Student: The target is the YjbR protein from Actinomycetes: MNIDEVSRAALSLAGVRESSRAGRLKWALDGRLVARQIDDESVVIRTDFAEREQVLRAHPTTFFVPPRFDAHMMVVARLPDADPAAVTAAIHAAWELQRSA

The starting binder is this nanobody: QVQLVETGGGSVQAGDSLTLSCAASERIPISYVLGWYRQVPGKEREPVAALFLATGITNYADSVEGRFTISRDNAKNTMYLRMSSLKPEDTAVYYCAADEIPIDFNEWDYWGQGTQVTVSS

Computed backbone of the complex, before any changes:
Amino acid sequence: MNIDEVSRAALSLAGVRESSRAGRLKWALDGRLVARQIDDESVVIRTDFAEREQVLRAHPTTFFVPPRFDAHMMVVARLPDADPAAVTAAIHAAWELQRSA
Amino acid sequence: QVQLVETGGGSVQAGDSLTLSCAASERIPISYVLGWYRQVPGKEREPVAALFLATGITNYADSVEGRFTISRDNAKNTMYLRMSSLKPEDTAVYYCAADEIPIDFNEWDYWGQGTQVTVSS
Repeated sequence: MNIDEVSRAALSLAGVRESSRAGRLKWALDGRLVARQIDDESVVIRTDFAEREQVLRAHPTTFFVPPRFDAHMMVVARLPDADPAAVTAAIHAAWELQRSA
Repeated sequence: QVQLVETGGGSVQAGDSLTLSCAASERIPISYVLGWYRQVPGKEREPVAALFLATGITNYADSVEGRFTISRDNAKNTMYLRMSSLKPEDTAVYYCAADEIPIDFNEWDYWGQGTQVTVSS
């Protein structure tokens, strides 16, 4: 999976907008984070802690949480090694979370 | 656009206490992290404290843990840094910052313009 595929998945969701800062992409609903690019091969996806635990358990090769982000409600996906269906589902769940917020 | 404004800086003596305020122009979403950074001239900004709004979790730099307290007044859109037992090495410009998930130190969405704290021996 690559950044263009993440962008297509995020922009397919109603009201999601893409922006760029310092050469990195961000996808947000009304300014609330859905996903954010870390580098050329990795993205942060917004979660709550319950969903974070679920996706880390179900897809341990796709998702991880670096120690510096332990207190954040998110996961990181490394796109070259990712299950694309798992990443797309996580992006959709982030959008549902932000719709409810 | 959220605007952040620091107040409460000044000159104090070693051992004194000082409280900094950071007022936000509008309500910051609960998904955000609020932070304090400081910068000594000629050095990079360094993290001081963070408050995760959704959980209330706080983190502190080792050099300030036990002396500084970050807090927020939800009703006033204001966060605080209470600094006690100040040392000359705490002398710096202090910045408040806000971001939902800060990737790097220099890439927070919003920054204040800073307030000077000077601690004399």

How does it sit?

Tutor: The structures, like every shift in binding, come from computation rather than measurement. Numbering is sequential along each chain, not an antibody scheme. In the binder's CDR3 loop, D99, E100, E107 and D109 form salt bridges with basic target residues, while I101 nestles against the target's L33, V44, F69 and M74. CDR2 rests on the target's F49 and A71 to M73.

Student: The first trial changes the binder's Y to V at position 32 and P to E at position 102. Y32 grazes target G31, and P102 lies against target H72. What happens?

Tutor: Predicted binding is weaker, so the starting design remains the current lead. No reliable pose emerges, and neither replacement can be blamed alone.

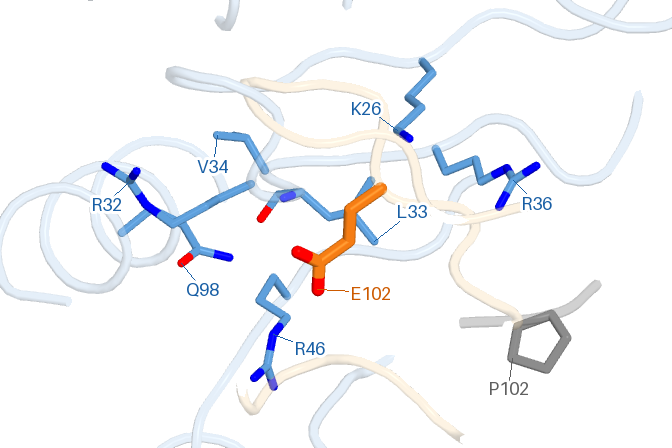
P to E at position 102, overlaid on the earlier pose, with the old side chain gray, the new one orange, and target residues including L33, R36 and R46 blue. Each close-up shows one of several predicted models, with close polar atoms joined by dashes; the text counts only contacts that most of the models share.

Student: What about I to V at position 103 with E to L at position 107? I103 contacts target R36 and I38, while E107 pairs with target R24 and hydrogen-bonds through its backbone to R21.

Tutor: Predicted binding is about the same, and neither is kept. V103 adds target F69 to its contacts, and L107 leans on target A22. The salt bridge may be dispensable, or the new packing may offset its loss.

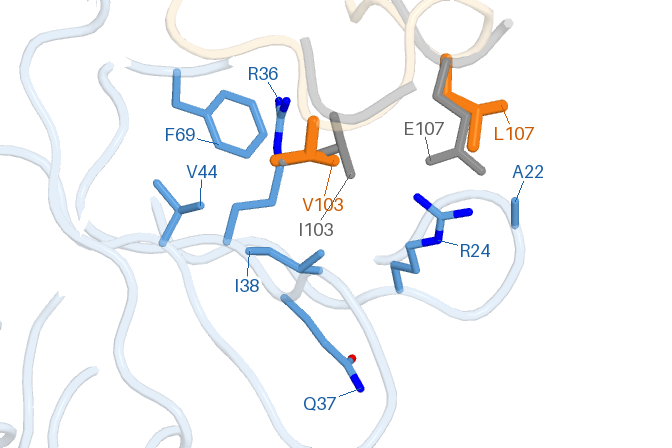
I to V at position 103 and E to L at position 107, near target A22, R24, I38 and F69.

Student: And Y to W at position 32 with I to R at position 57? The old residues only brush target G31 and A71, respectively.

Tutor: This is a better predicted binder and becomes the current lead. W32 still just grazes G31, while R57 settles against A71. Arginine may suit the nearby acidic target D70, but either replacement could be responsible.

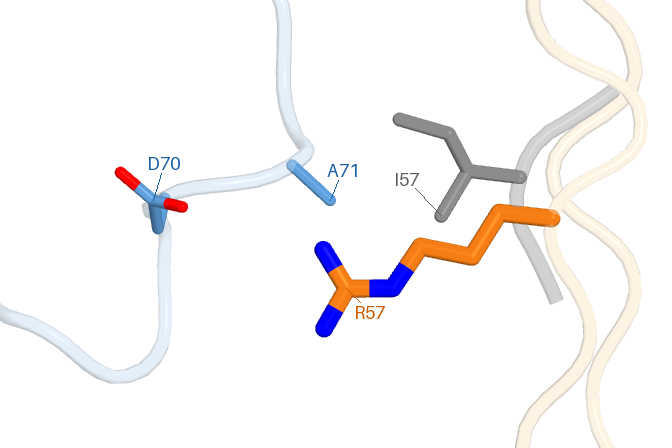
I to R at position 57, beside target D70 and A71.

Student: Next come F to P at position 105 and W to F at position 108. F105 has no lasting target contact, and W108's backbone hydrogen-bonds to target R21.

Tutor: Predicted binding is stronger, and both carry forward. P105 makes no stable contact either, F108 skims R21, and binder A54 gains contact with target F49. The benefit may be indirect, through loop shape.

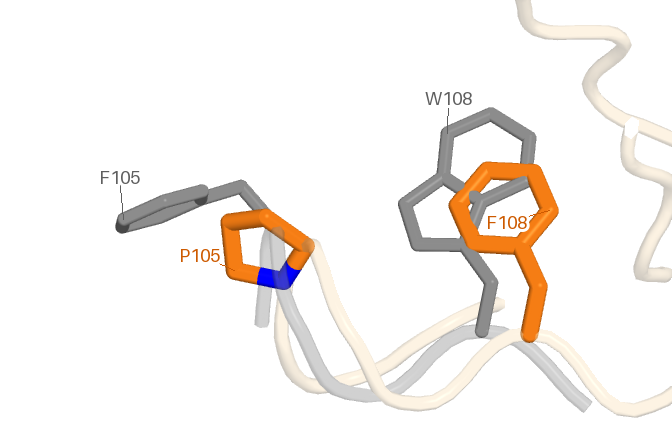
F to P at position 105 and W to F at position 108.

Student: What of S to N at position 31 with I to L at position 101? S31 hydrogen-bonds to target R46. I101 touches target L33, V44, H72 and M74, its backbone bonding to R36.

Tutor: The variant is far less likely to bind, by the model, and is dropped. It has no dependable pose. Either site might be sensitive to side-chain shape.

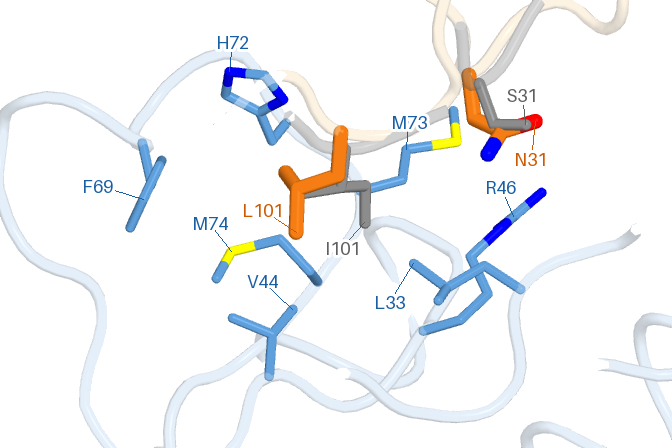
S to N at position 31 and I to L at position 101, among target L33, V44, R46 and M74.

Student: How about E to R at position 107, where glutamate pairs with target R24?

Tutor: Predicted binding is far weaker, so E107 stays. The model cannot place this variant with confidence. Since leucine was tolerated in an earlier pair, repulsion from target R21 and R24 seems a likelier cause than the lost bridge alone.

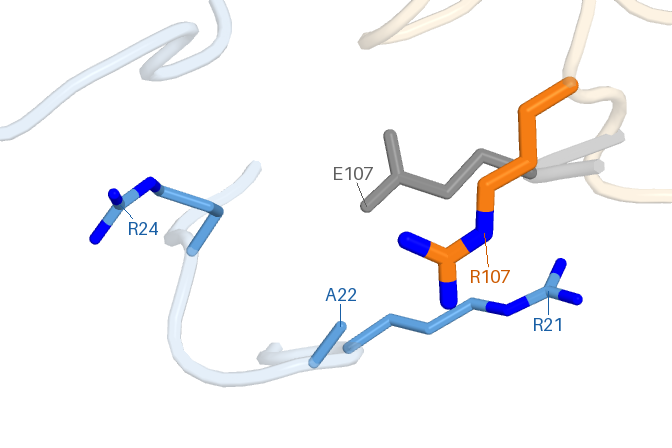
E to R at position 107, near target R21, A22 and R24.

Student: And F to W at position 108, restoring the original residue where phenylalanine skims target R21?

Tutor: That gives a poorer predicted binder, so F108 stays. The backbone bond to R21 returns, but binder S31, A54 and I103 lose contacts with target R46, F49 and R24, respectively. The larger ring may shift the wider interface.

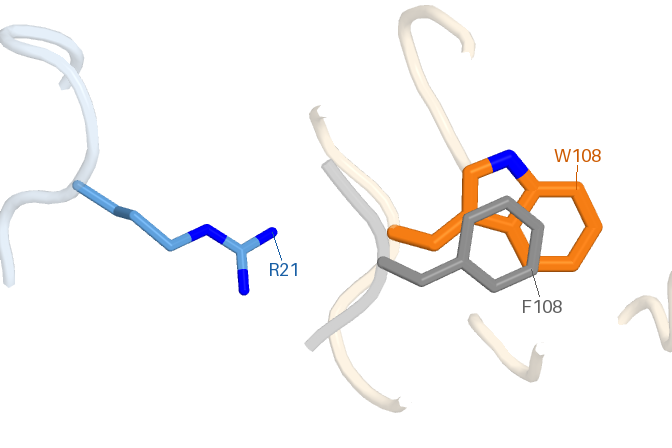
F to W at position 108, beside target R21.

Student: What does E to Y at position 107 do, again replacing the partner of target R24?

Tutor: Predicted binding is weaker, and the current lead stands. Y107 lies against target R21 without a salt bridge. Perhaps a bulky ring compensates less well than leucine, though that trial included another replacement.

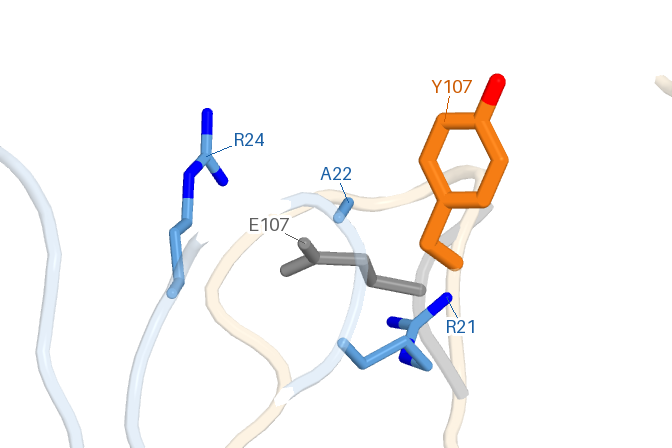
E to Y at position 107, near target R21, A22 and R24.

Student: Now take S to Q at position 31 with D to N at position 99. S31 hydrogen-bonds to target R46, and D99 pairs with target R36.

Tutor: This is a far poorer predicted binder, and both are discarded. No convincing pose appears. Lost charge at 99 or added length at 31 could explain it.

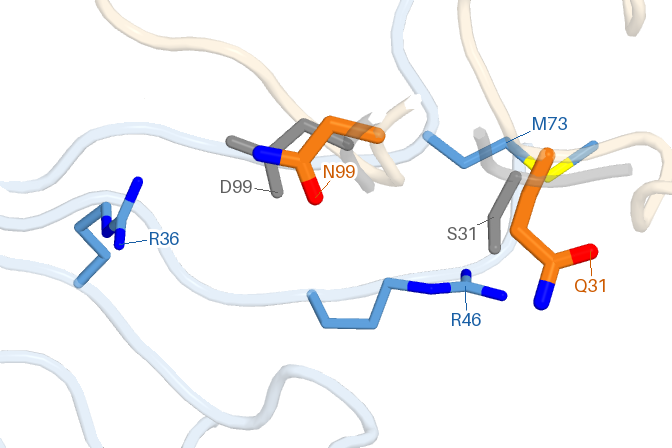
S to Q at position 31 and D to N at position 99, with target R36, R46 and M73.

Student: And D to S at position 99 alone, at that same salt bridge to target R36?

Tutor: Predicted binding is far weaker, so D99 remains. The pose is again uncertain. Serine and asparagine are both polar but neutral, which suggests that the negative charge matters.

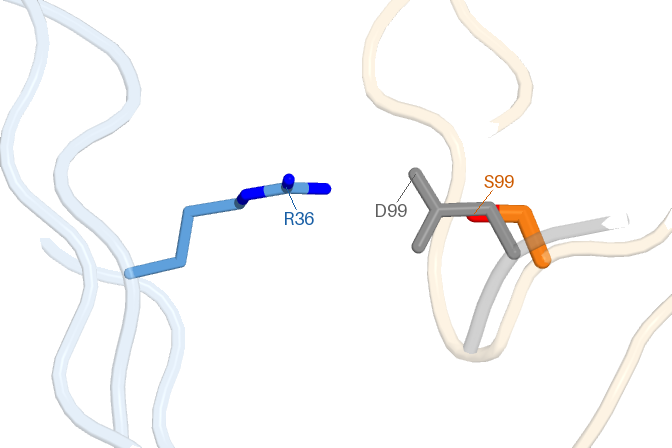
D to S at position 99, beside target R36.

Student: What about S to D at position 31 with F to T at position 108? S31 bonds to target R46, and F108 brushes target R21.

Tutor: By the model, this is far less likely to bind, and neither is kept. There is no trustworthy pose to inspect. An acid near R46 sounds attractive, but aspartate may fit badly, or threonine may deprive the loop of aromatic support.

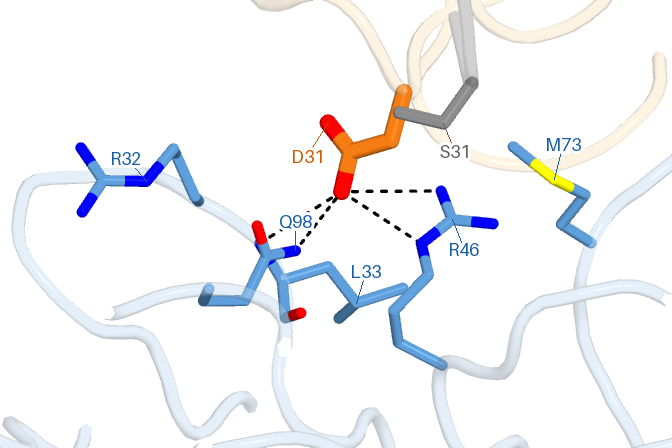
S to D at position 31, near target R46, M73 and Q98.

Student: Another trial pairs I to L at position 101 with D to A at position 104. I101 sits against target L33, V44, H72 and M74, while D104 hardly reaches target R24.

Tutor: Predicted binding is weaker, leaving the current lead unchanged. L101 keeps those contacts and the backbone bond to target R36, and A104 has no persistent partner, so contacts explain little. The milder loss hints that N31 contributed to the earlier result with L101.

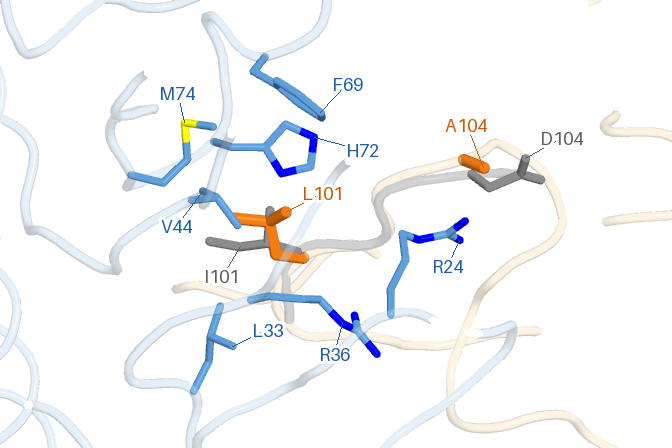
I to L at position 101 and D to A at position 104, with target R24, L33, V44 and M74.

Student: And F to I at position 52, where the ring rests on target A71 and H72?

Tutor: The design is more likely to bind, by the model, and becomes the current lead. I52 keeps both contacts. Binder E100 gains a backbone hydrogen bond to target R36, while binder I101 and P102 lose touch with H72. The smaller side chain may let the loops settle differently.

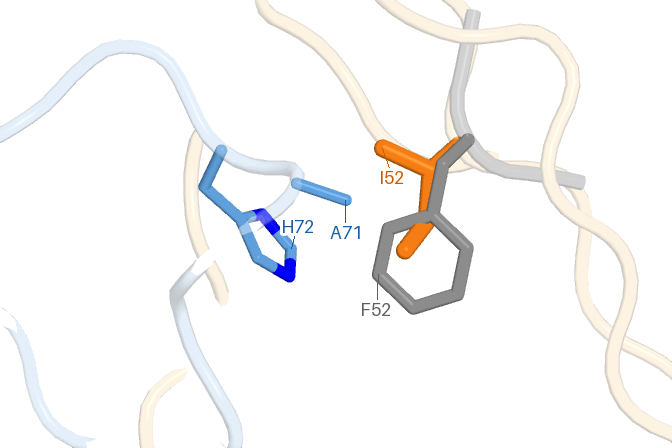
F to I at position 52, against target A71 and H72.

Student: What about I to P at position 101? Isoleucine now contacts target L33, V44, F69 and M74, with its backbone bonded to R36.

Tutor: Predicted binding is far weaker, so I101 stays. No clear pose forms. Proline restricts the backbone and lacks its amide hydrogen, so it could disrupt both bonding and hydrophobic fit.

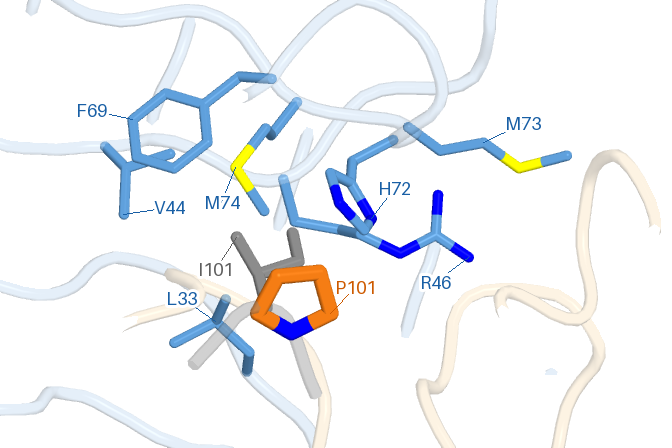
I to P at position 101, among target L33, V44, F69 and M74.

Student: And D to L at position 109, where aspartate forms salt bridges with target R21, K26 and R36?

Tutor: The result is a far poorer predicted binder, and D109 is retained. The variant cannot be placed reliably, probably because leucine offers this positive cluster no opposing charge.

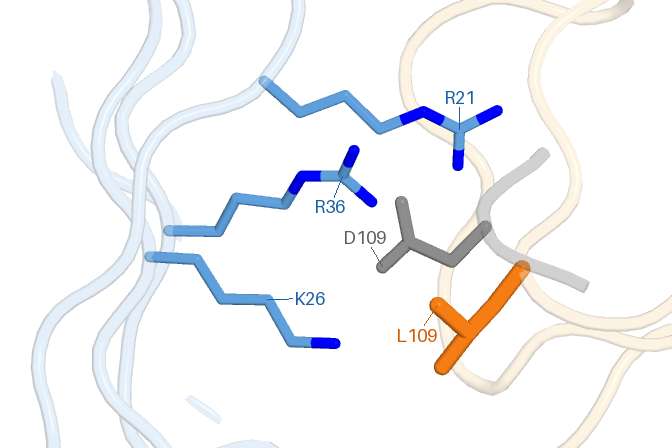
D to L at position 109, near target R21, K26 and R36.

Student: How does T to K at position 55 fare? Threonine touches target F49 and A71.

Tutor: Predicted binding is stronger, making this the current lead. K55 touches the same residues, and binder E100 loses its backbone bond to target R36, so the contacts do not explain the gain.

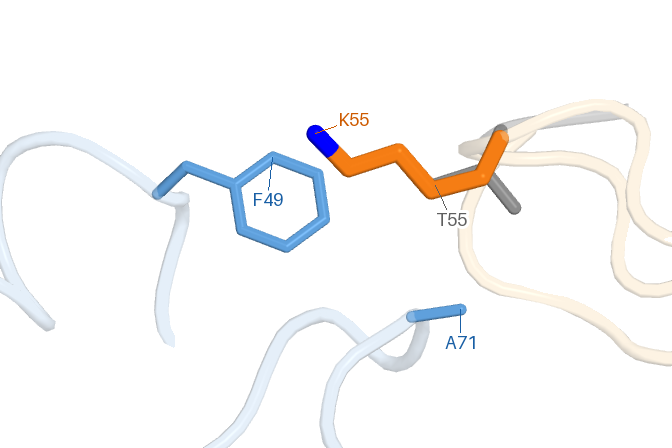
T to K at position 55, beside target F49 and A71.

Student: What about I to P at position 52 with K to V at position 55? I52 meets target A71 and H72, and K55 meets target F49 and A71.

Tutor: Predicted binding is far weaker, and neither carries forward. Both keep their partners, but binder S31 and R57 lose packing against target R46 and A71, respectively. Proline or branched valine might distort CDR2.

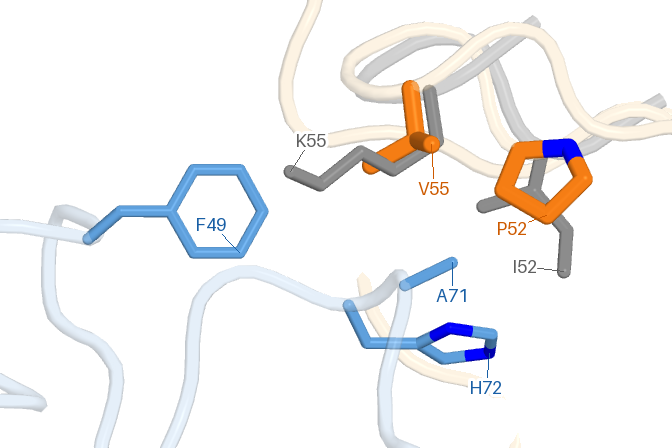
I to P at position 52 and K to V at position 55, with target F49, A71 and H72.

Student: Which design comes out best overall?

Tutor: The current lead: QVQLVETGGGSVQAGDSLTLSCAASERIPISWVLGWYRQVPGKEREPVAALILAKGRTNYADSVEGRFTISRDNAKNTMYLRMSSLKPEDTAVYYCAADEIPIDPNEFDYWGQGTQVTVSS

It carries W32, I52, K55, R57, P105 and F108. It is a far better predicted binder than the start, with a confidently modelled interface.

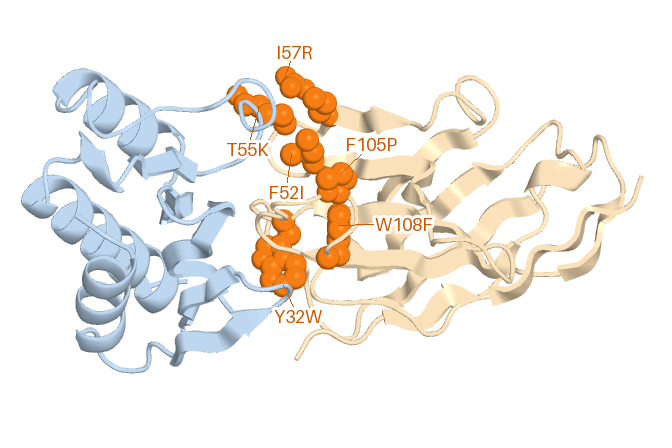
The final complex, with the target pale blue, the binder pale orange and the replaced side chains as orange spheres.

Student: So what does this target want from a binder?

Tutor: The predictions favor an acidic CDR3 with a hydrophobic anchor. Binder D99 faces target R36, D109 faces target R21, K26 and R36, and I101 fits against target L33, V44 and M74. Binder E100 pairs with target R46, though no trial varies it.

In CDR2, they favor isoleucine at 52 and lysine at 55, which together cover target F49, A71 and H72. Binder R57 ends up paired with target D70, and small, polar S31 bonds to target R46, but neither is tested alone. At binder position 108, phenylalanine is preferred to tryptophan.

They argue against neutralizing the binder's D99 or D109, putting arginine or tyrosine at 107, or putting proline at 101.